The target is a nuclear transport factor 2 family protein from Streptosporangiales.

Target sequence: MTDIVTDLLRAEARRDVTSMAALLADDVVFEMPFAEPPSSVHGREALQKLLEEFLHGFYTEFTLHDIEVTPAHENGKYFAEYNSTGKAAAKDHEYRQRYAAVFQVHDGKITTWREYFNPLPLRAALA

Starting nanobody, numbered sequentially along the chain: EVQLVESGGGLVQAGGSLRLSCVASGITGFSDLIAWYRQPPGNERDWVATIEDDKTDYADSVKGRFTVSRDNAKNTLYLQMNSLEPEDTATYYCWDVDTLIWGQGTLVTVSS

The predicted pose of the binder on its target:
Amino acid sequence: MTDIVTDLLRAEARRDVTSMAALLADDVVFEMPFAEPPSSVHGREALQKLLEEFLHGFYTEFTLHDIEVTPAHENGKYFAEYNSTGKAAAKDHEYRQRYAAVFQVHDGKITTWREYFNPLPLRAALA
Amino acid sequence: EVQLVESGGGLVQAGGSLRLSCVASGITGFSDLIAWYRQPPGNERDWVATIEDDKTDYADSVKGRFTVSRDNAKNTLYLQMNSLEPEDTATYYCWDVDTLIWGQGTLVTVSS
């Protein structure tokens, strides 16, 4: 039996944005604290668009691996770590990332997804 | 709230030119590394050009025809597109590496 966060990340590994969107609340908030400035995306429709743009626009190849999901003591809260490996469309550069994330789940849907990424490999992939 | 807004798209005949603009709001300026992408109808989004400070790079398909530039005083990124071909038909997007968000895009249609 898998949790909803694992289901979401496995769908992302398949670049299956439709299946990911089905697990998101209508009013989901996706947070990127290491964007500059720090930013967030509000609502399922907007987040689905962002995911499509990254998974099918930014990347020419993409997978997630080493997915680790830990339920927090607080009900509905999850901590996750995961890696991505792929190639950026810009010059087909290899791009590898390690993420940490905090999720909130209510009524069987993901309501918050805060994702921390390392900006240095992202910039290197575009240089 | 940060937003990127592309403009300048439209219908143009093959061989023609267009200048696209991208304006950022909610920030004081673009990062030093920004890019143009395009999405042809029914296809995935493709990289077009990158500018890092004054260093530019282009996809082979547009090299020599497109020029990216920026005006930091106006917080605006430009894409000058010359010698347009029907295969340049796409929605064009700008993207800033630091903000990680995309605009809604501007449609360019090149007719034969």

All structures and binding outcomes here are computed predictions, not measurements.

Round 1 is p.Leu33Thr/p.Asp57Ser/p.Asp98Asn/p.Leu100Ile. The binder's Leu33 lies against the target's Arg123 and Leu126, its Asp57 and Asp98 form salt bridges with target Lys91 and Arg123 respectively, and its Leu100 nestles among target Met32, Ala35, Phe54 and Phe117. With these mutations, the binder is predicted to badly underperform the incumbent, here the starting design. No reliable pose emerges. Removing two charges may contribute, but the four effects cannot be separated.

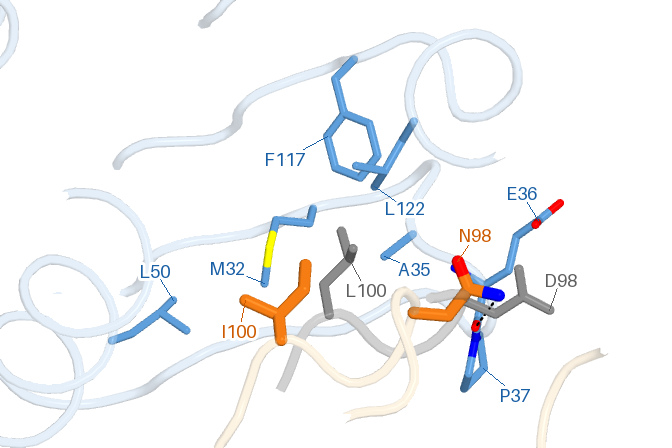
p.Leu100Ile/p.Asp98Asn near target Met32, Glu36 and Phe117, with old side chains gray, new ones orange and target residues blue. Dashes in these pictures mark polar contacts in a single prediction; the text follows the consensus of the predictions, so the two can differ.

Round 2 changes CDR1 with p.Ile34Leu, where the isoleucine has no lasting target contact. The modelled hold is looser. The variant has no dependable pose, so the isoleucine may matter indirectly, by supporting the binder's fold.

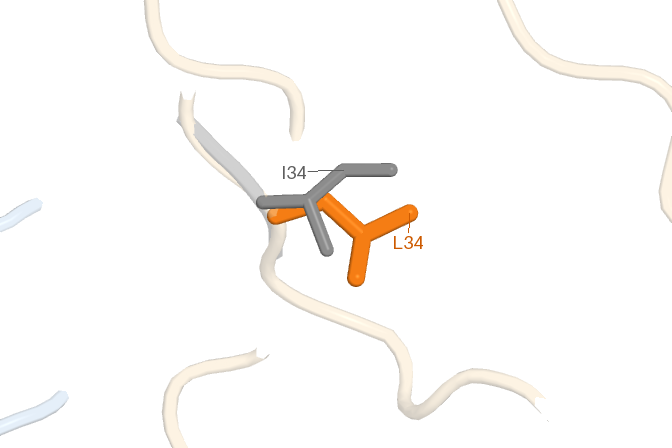
p.Ile34Leu, with no target residue near enough to draw.

Round 3 is p.Gly29Asp/p.Phe30Leu/p.Ile34Leu/p.Leu100Thr. Of the old residues, only CDR3's Leu100 steadily touches the target. In silico, affinity declines sharply, and the binder cannot be placed with confidence. Polar threonine plausibly suits that hydrophobic pocket poorly, but the set also includes the unfavorable p.Ile34Leu.

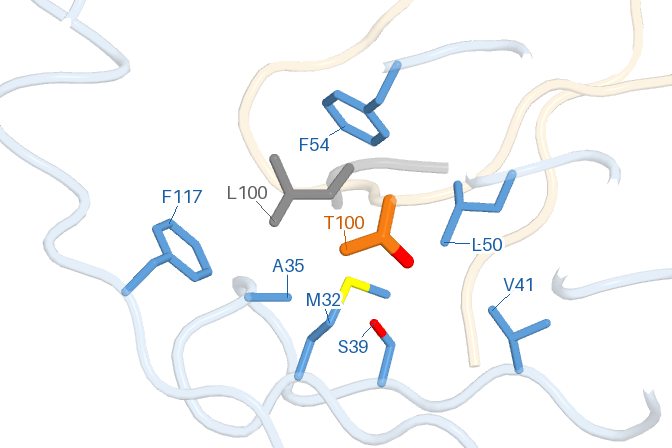
p.Leu100Thr overlaid on the earlier pose, near target Met32, Phe54 and Phe117.

Round 4 is p.Asp53Gly/p.Trp95Leu/p.Thr99Ala/p.Leu100Val. The binder's Asp53 in CDR2 makes no steady contact. In CDR3, Trp95 covers target Phe54, Phe58, Leu122 and Leu126, Thr99 skims the target around Glu36 and Ser39, and Leu100 fills its pocket. The set is predicted to strengthen binding and becomes the incumbent.

The new Leu95 keeps only target Phe58, Val100 keeps Met32, Phe54 and Phe117, and Ala99 makes a backbone hydrogen bond to target Ser39. Gly53 stays clear. The binder's Tyr37 and Trp102 reach target Phe58 and Phe54 respectively, and its Glu52 pairs with target Arg123, while some packing on target Pro37 and Lys91 is lost. Smaller side chains may let the binder seat better, though this round isolates none of them.

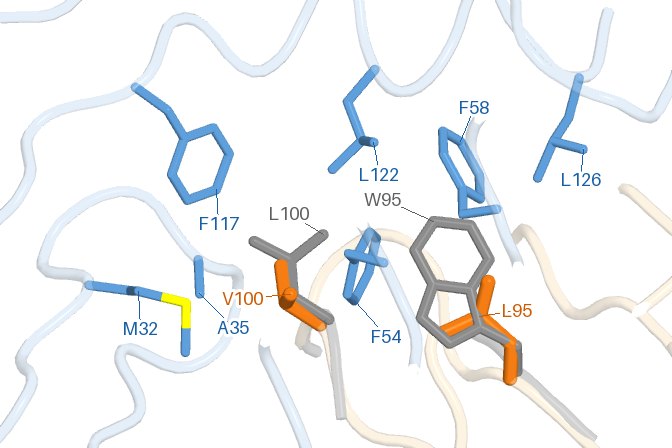
p.Leu100Val/p.Trp95Leu beside target Met32, Phe54, Phe58 and Phe117.

Round 5 tries p.Val100Met, replacing the valine that rests on target Met32, Phe54 and Phe117. The predicted effect on binding is neutral, and valine stays. Methionine keeps those partners and adds target Leu122, while the binder's Glu44 loses target His56. The flexible chain seems to fit without offering a net gain.

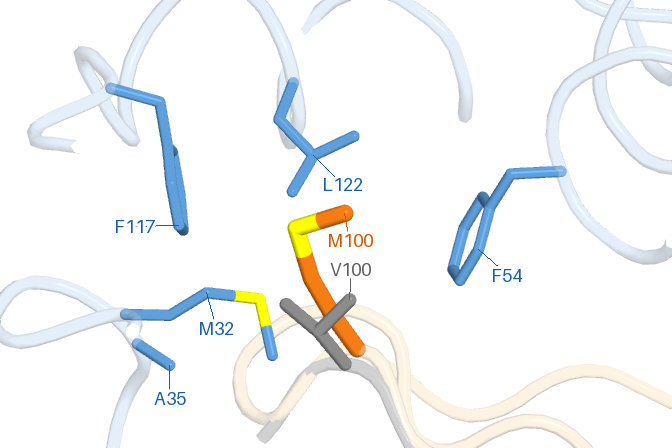
p.Val100Met among target Met32, Phe54, Phe117 and Leu122.

Round 6 is p.Leu33Tyr, at the CDR1 leucine lying on target Arg123 and Leu126. Checked in silico, it looks like a downgrade. Tyrosine keeps that packing and hydrogen-bonds to the target backbone at Arg123, Leu126 and Ala127. However, the binder's Glu52 loses its salt bridge, Leu95 leaves target Phe58, and Glu44 loses its hydrogen bond. The larger ring may shift the binder at a cost that its new contacts do not repay.

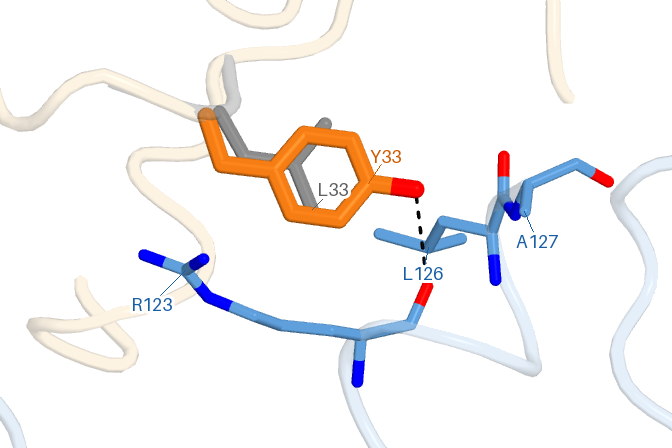
p.Leu33Tyr beside target Arg123, Leu126 and Ala127.

Round 7 is p.Thr50Met/p.Glu52Tyr/p.Asp57Gln/p.Val100Ile. In CDR2, Thr50 grazes target Leu126, Glu52 pairs with target Arg123, and Asp57 currently has no steady partner, while CDR3's Val100 occupies the pocket. This binder is predicted to fall far short of the incumbent. It has no trustworthy pose, and losing the acid that faces the target's arginine is one possible cause among several.

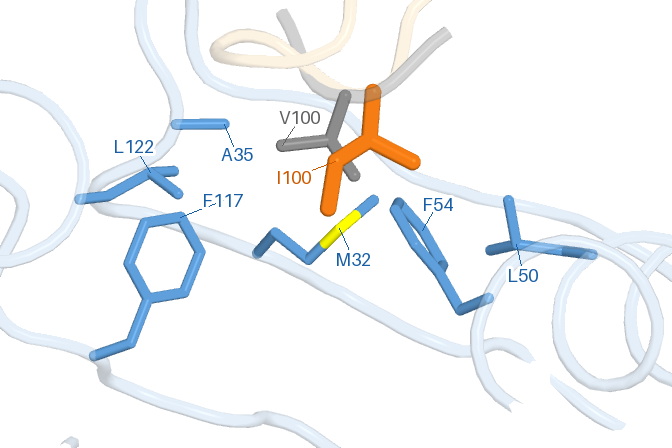
p.Val100Ile near target Met32, Phe54 and Phe117.

Round 8 changes CDR1 with p.Gly29Pro, at a glycine with no regular target contact. The modelled hold is tighter, making this the incumbent. Proline also stays off the target, but the binder's Asp57 again packs on target Lys91. Proline restricts backbone motion, so it may steady the loop in a useful shape.

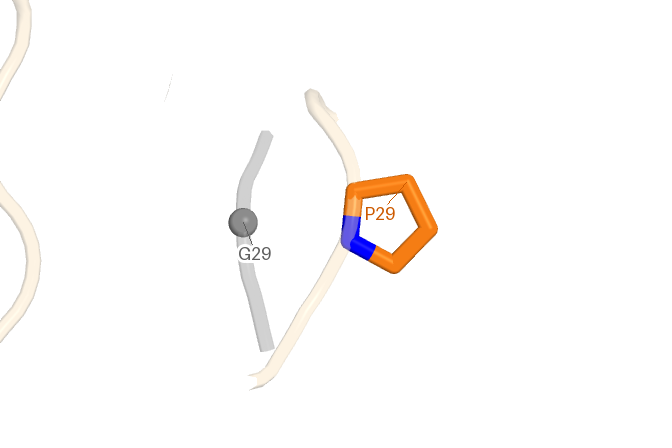
p.Gly29Pro, with no target residue in drawing range.

Round 9 is p.Phe30Leu, at the neighboring CDR1 residue, likewise out of contact. Computed affinity is on par with the incumbent, which is kept. Leucine makes no steady contact either, suggesting that the ring is dispensable.

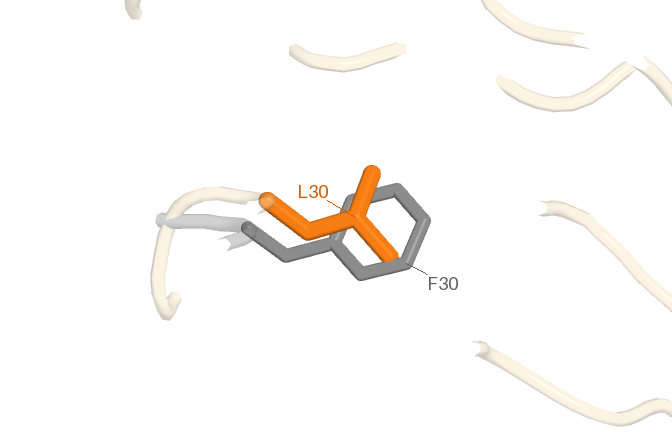
p.Phe30Leu, with no target residue close enough to show.

Round 10 is p.Glu52Phe/p.Asp57Arg/p.Leu95Gly/p.Val97Leu. The binder's Glu52 and Asp57 pair with target Arg123 and Lys91. Its Leu95 touches target Phe58, and its Val97 touches target Phe58, Leu122 and Leu126. The set is predicted to weaken binding greatly, and yields no credible pose. It removes both acids, puts a positive charge by the target's lysine and strips away a hydrophobic side chain, any of which could hurt.

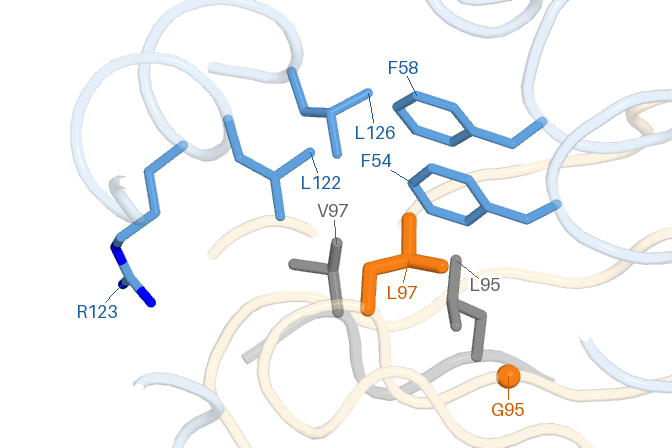
p.Val97Leu/p.Leu95Gly near target Phe54, Phe58, Leu122 and Leu126.

Round 11 tries p.Ala99Ser in CDR3, where the alanine's backbone hydrogen-bonds with target Glu36 and Ser39. The predicted effect is negative. Serine keeps both bonds, and the binder's Gln104 gains one to target Lys49 as its Glu44 loses one to target His56. These contacts do not clearly explain the decline.

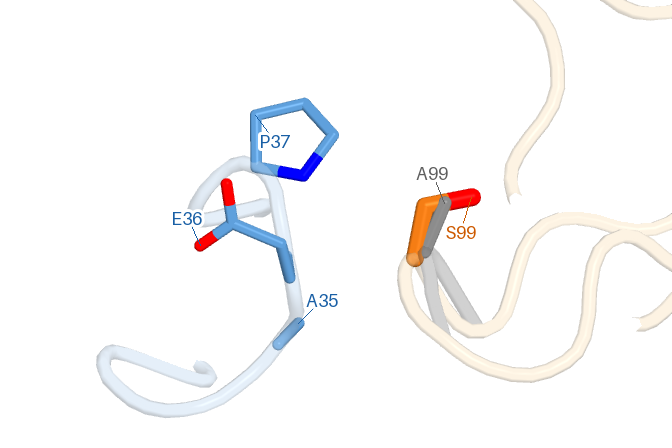
p.Ala99Ser next to target Ala35, Glu36 and Pro37.

Round 12 is p.Asp57Asn, at the CDR2 aspartate that packs and forms a salt bridge with target Lys91. In silico it looks like a step down. Asparagine loses the lysine and only brushes target Ala127. Since the two side chains are similar in size, the negative charge is probably what matters.

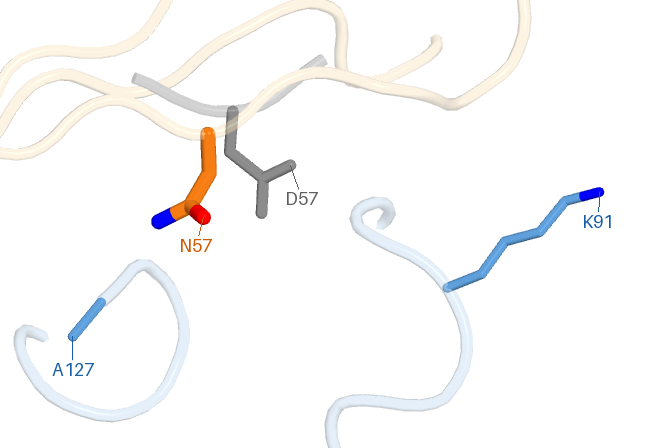
p.Asp57Asn with target Lys91 and Ala127.

Round 13 is p.Val100Leu, returning the starting residue to the pocket where valine meets target Met32, Phe54 and Phe117. The binder is predicted to underperform the incumbent by a wide margin. Leucine adds target Leu122, but the binder's Ala99 loses its backbone bond to target Ser39. Methionine has similar reach and is tolerated, so leucine's forked end may be harder to accommodate. This suggests that valine contributes to the gain in round 4.

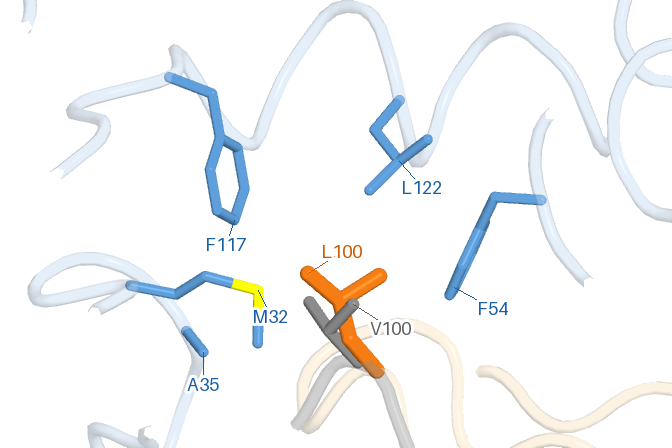
p.Val100Leu among target Met32, Phe54, Phe117 and Leu122.

Round 14 changes the same pocket valine with p.Val100Phe. The modelled hold is much looser. The ring keeps valine's partners and adds target Leu50 and Leu122, while the binder's Asp57 stops packing on target Lys91. A rigid, bulky group probably seats the binder poorly despite touching more of the target.

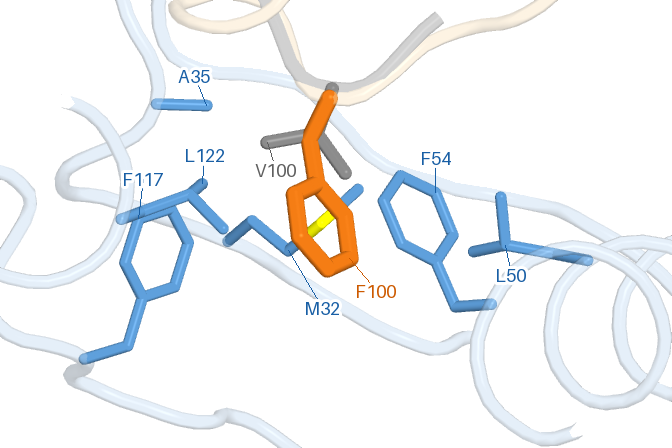
p.Val100Phe near target Met32, Leu50, Phe54, Phe117 and Leu122.

Round 15 is p.Val97Ile, at the CDR3 valine resting on target Phe58, Leu122 and Leu126. Computed affinity improves, and the variant becomes the incumbent. Isoleucine retains those partners and reaches target Phe54. Its extra carbon likely fills spare room on this hydrophobic surface while preserving valine's branching near the backbone.

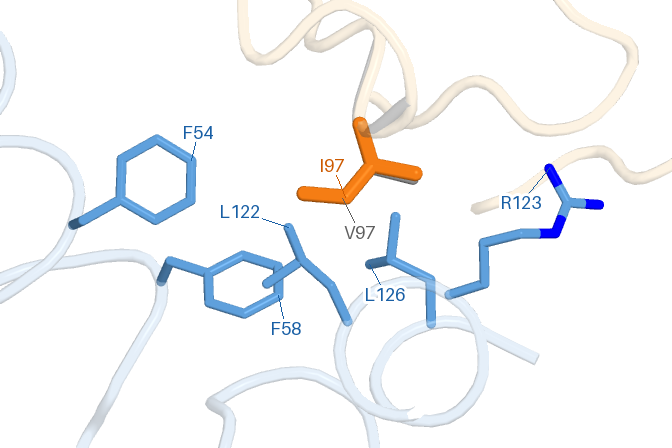
p.Val97Ile against target Phe54, Phe58, Leu122 and Leu126.

Round 16 is p.Thr28Gly, at a CDR1 threonine that just grazes target Pro37. It is predicted to leave binding about unchanged, so threonine stays. Glycine makes no steady contact, implying that the light touch is worth little.

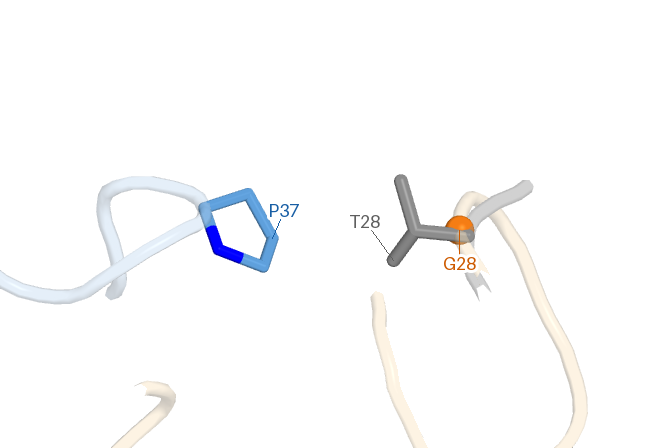
p.Thr28Gly near target Pro37.

Round 17 is p.Thr28Phe/p.Asp32Pro/p.Asp57Phe/p.Asp98Ala. Besides the peripheral Thr28, it replaces the binder's Asp32 and Asp98, both paired with target Arg123, and Asp57, paired with target Lys91. The predicted effect is strongly negative, with no convincing pose. Losing these salt bridges together is a likely reason, though the individual costs are unknown.

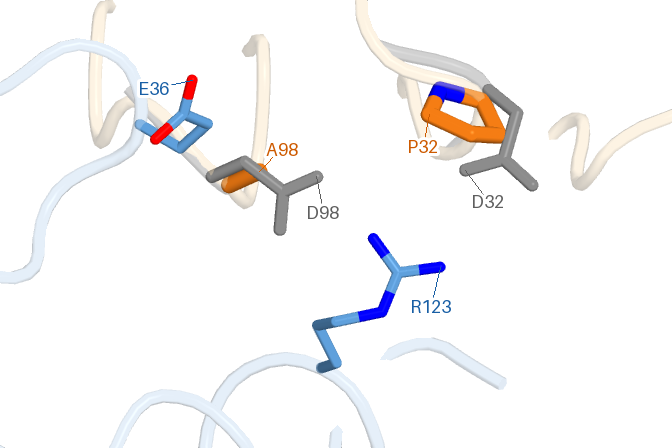
p.Asp98Ala/p.Asp32Pro overlaid on the earlier pose, with target Glu36 and Arg123.

Round 18 is p.Thr28Asn/p.Ile34Leu/p.Leu95Trp/p.Ile97Val. The binder's Thr28 skims target Pro37, and its Ile34 is out of contact. Its Leu95 touches target Phe58, and its Ile97 spans target Phe54, Phe58, Leu122 and Leu126. Checked in silico, this looks like a major downgrade. Trp95 reaches target Phe54, Phe58 and Leu126, but Val97 loses both phenylalanines, the binder's Tyr37 leaves target Phe58, and its Leu33 and Ala35 leave target Leu126. Tryptophan may crowd out its neighbors, although the changes at 34 and 97 are also suspects given their single-mutation results.

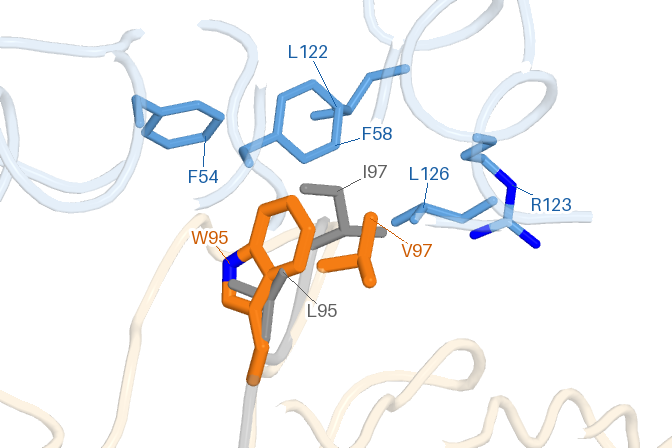
p.Ile97Val/p.Leu95Trp beside target Phe54, Phe58, Leu122 and Leu126.

Round 19 is p.Ala99Leu, at the CDR3 alanine whose backbone bonds to target Ser39. The binder is predicted to perform far below the incumbent, and no reliable pose is found. Together with the serine result, this suggests that the site prefers a side chain that is both small and nonpolar.

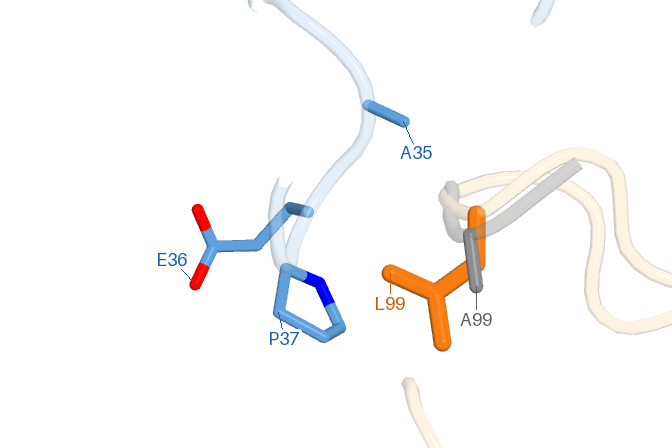
p.Ala99Leu overlaid on the earlier pose, near target Ala35, Glu36 and Pro37.

The best design is the round 15 variant, carrying p.Gly29Pro/p.Asp53Gly/p.Trp95Leu/p.Val97Ile/p.Thr99Ala/p.Leu100Val. It is predicted to bind far better than the start, with a confidently modelled interface.

Final sequence: EVQLVESGGGLVQAGGSLRLSCVASGITPFSDLIAWYRQPPGNERDWVATIEGDKTDYADSVKGRFTVSRDNAKNTLYLQMNSLEPEDTATYYCLDIDAVIWGQGTLVTVSS

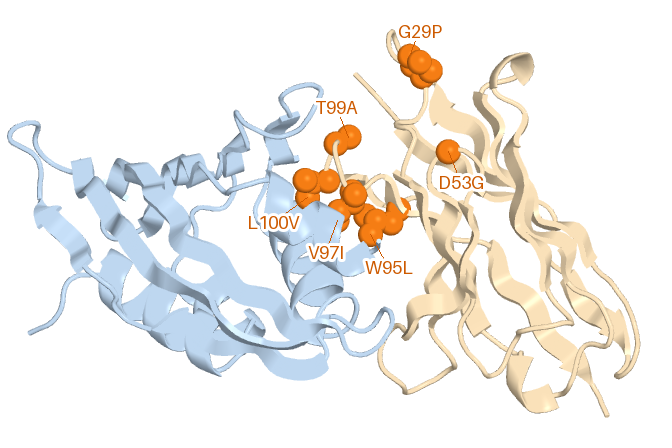
The whole final complex, with the target pale blue, the binder pale orange and side chains that differ from the start as orange spheres.

Against this target, the predictions favor compact hydrophobic side chains in CDR3. Binder position 100 suits valine in the pocket of target Met32, Phe54 and Phe117, tolerates methionine, and disfavors leucine and phenylalanine. Position 97 prefers isoleucine across target Phe54, Phe58, Leu122 and Leu126, with leucine alongside at 95, though that choice is never tested alone. Alanine at 99 beats serine and leucine, in a stretch where the binder's backbone bonds to target Glu36 and Ser39.

Around this core, the predictions favor keeping the binder's acids: Asp57 facing target Lys91 and, on evidence only from combined mutations, Asp32, Glu52 and Asp98 facing target Arg123. The binder's framework also contributes, with Tyr37 on target Phe58, Glu44 on His56, Arg45 on Glu53, Trp47 on Ala89 to Lys91, and Trp102 on Glu53 and Phe54. In CDR1, the predictions favor Pro29, Leu33 and Ile34, while 28 and 30 each tolerate a smaller residue. They argue against removing the acids and against adding bulk at 33, 99 or 100, even where a larger side chain reaches more of the target.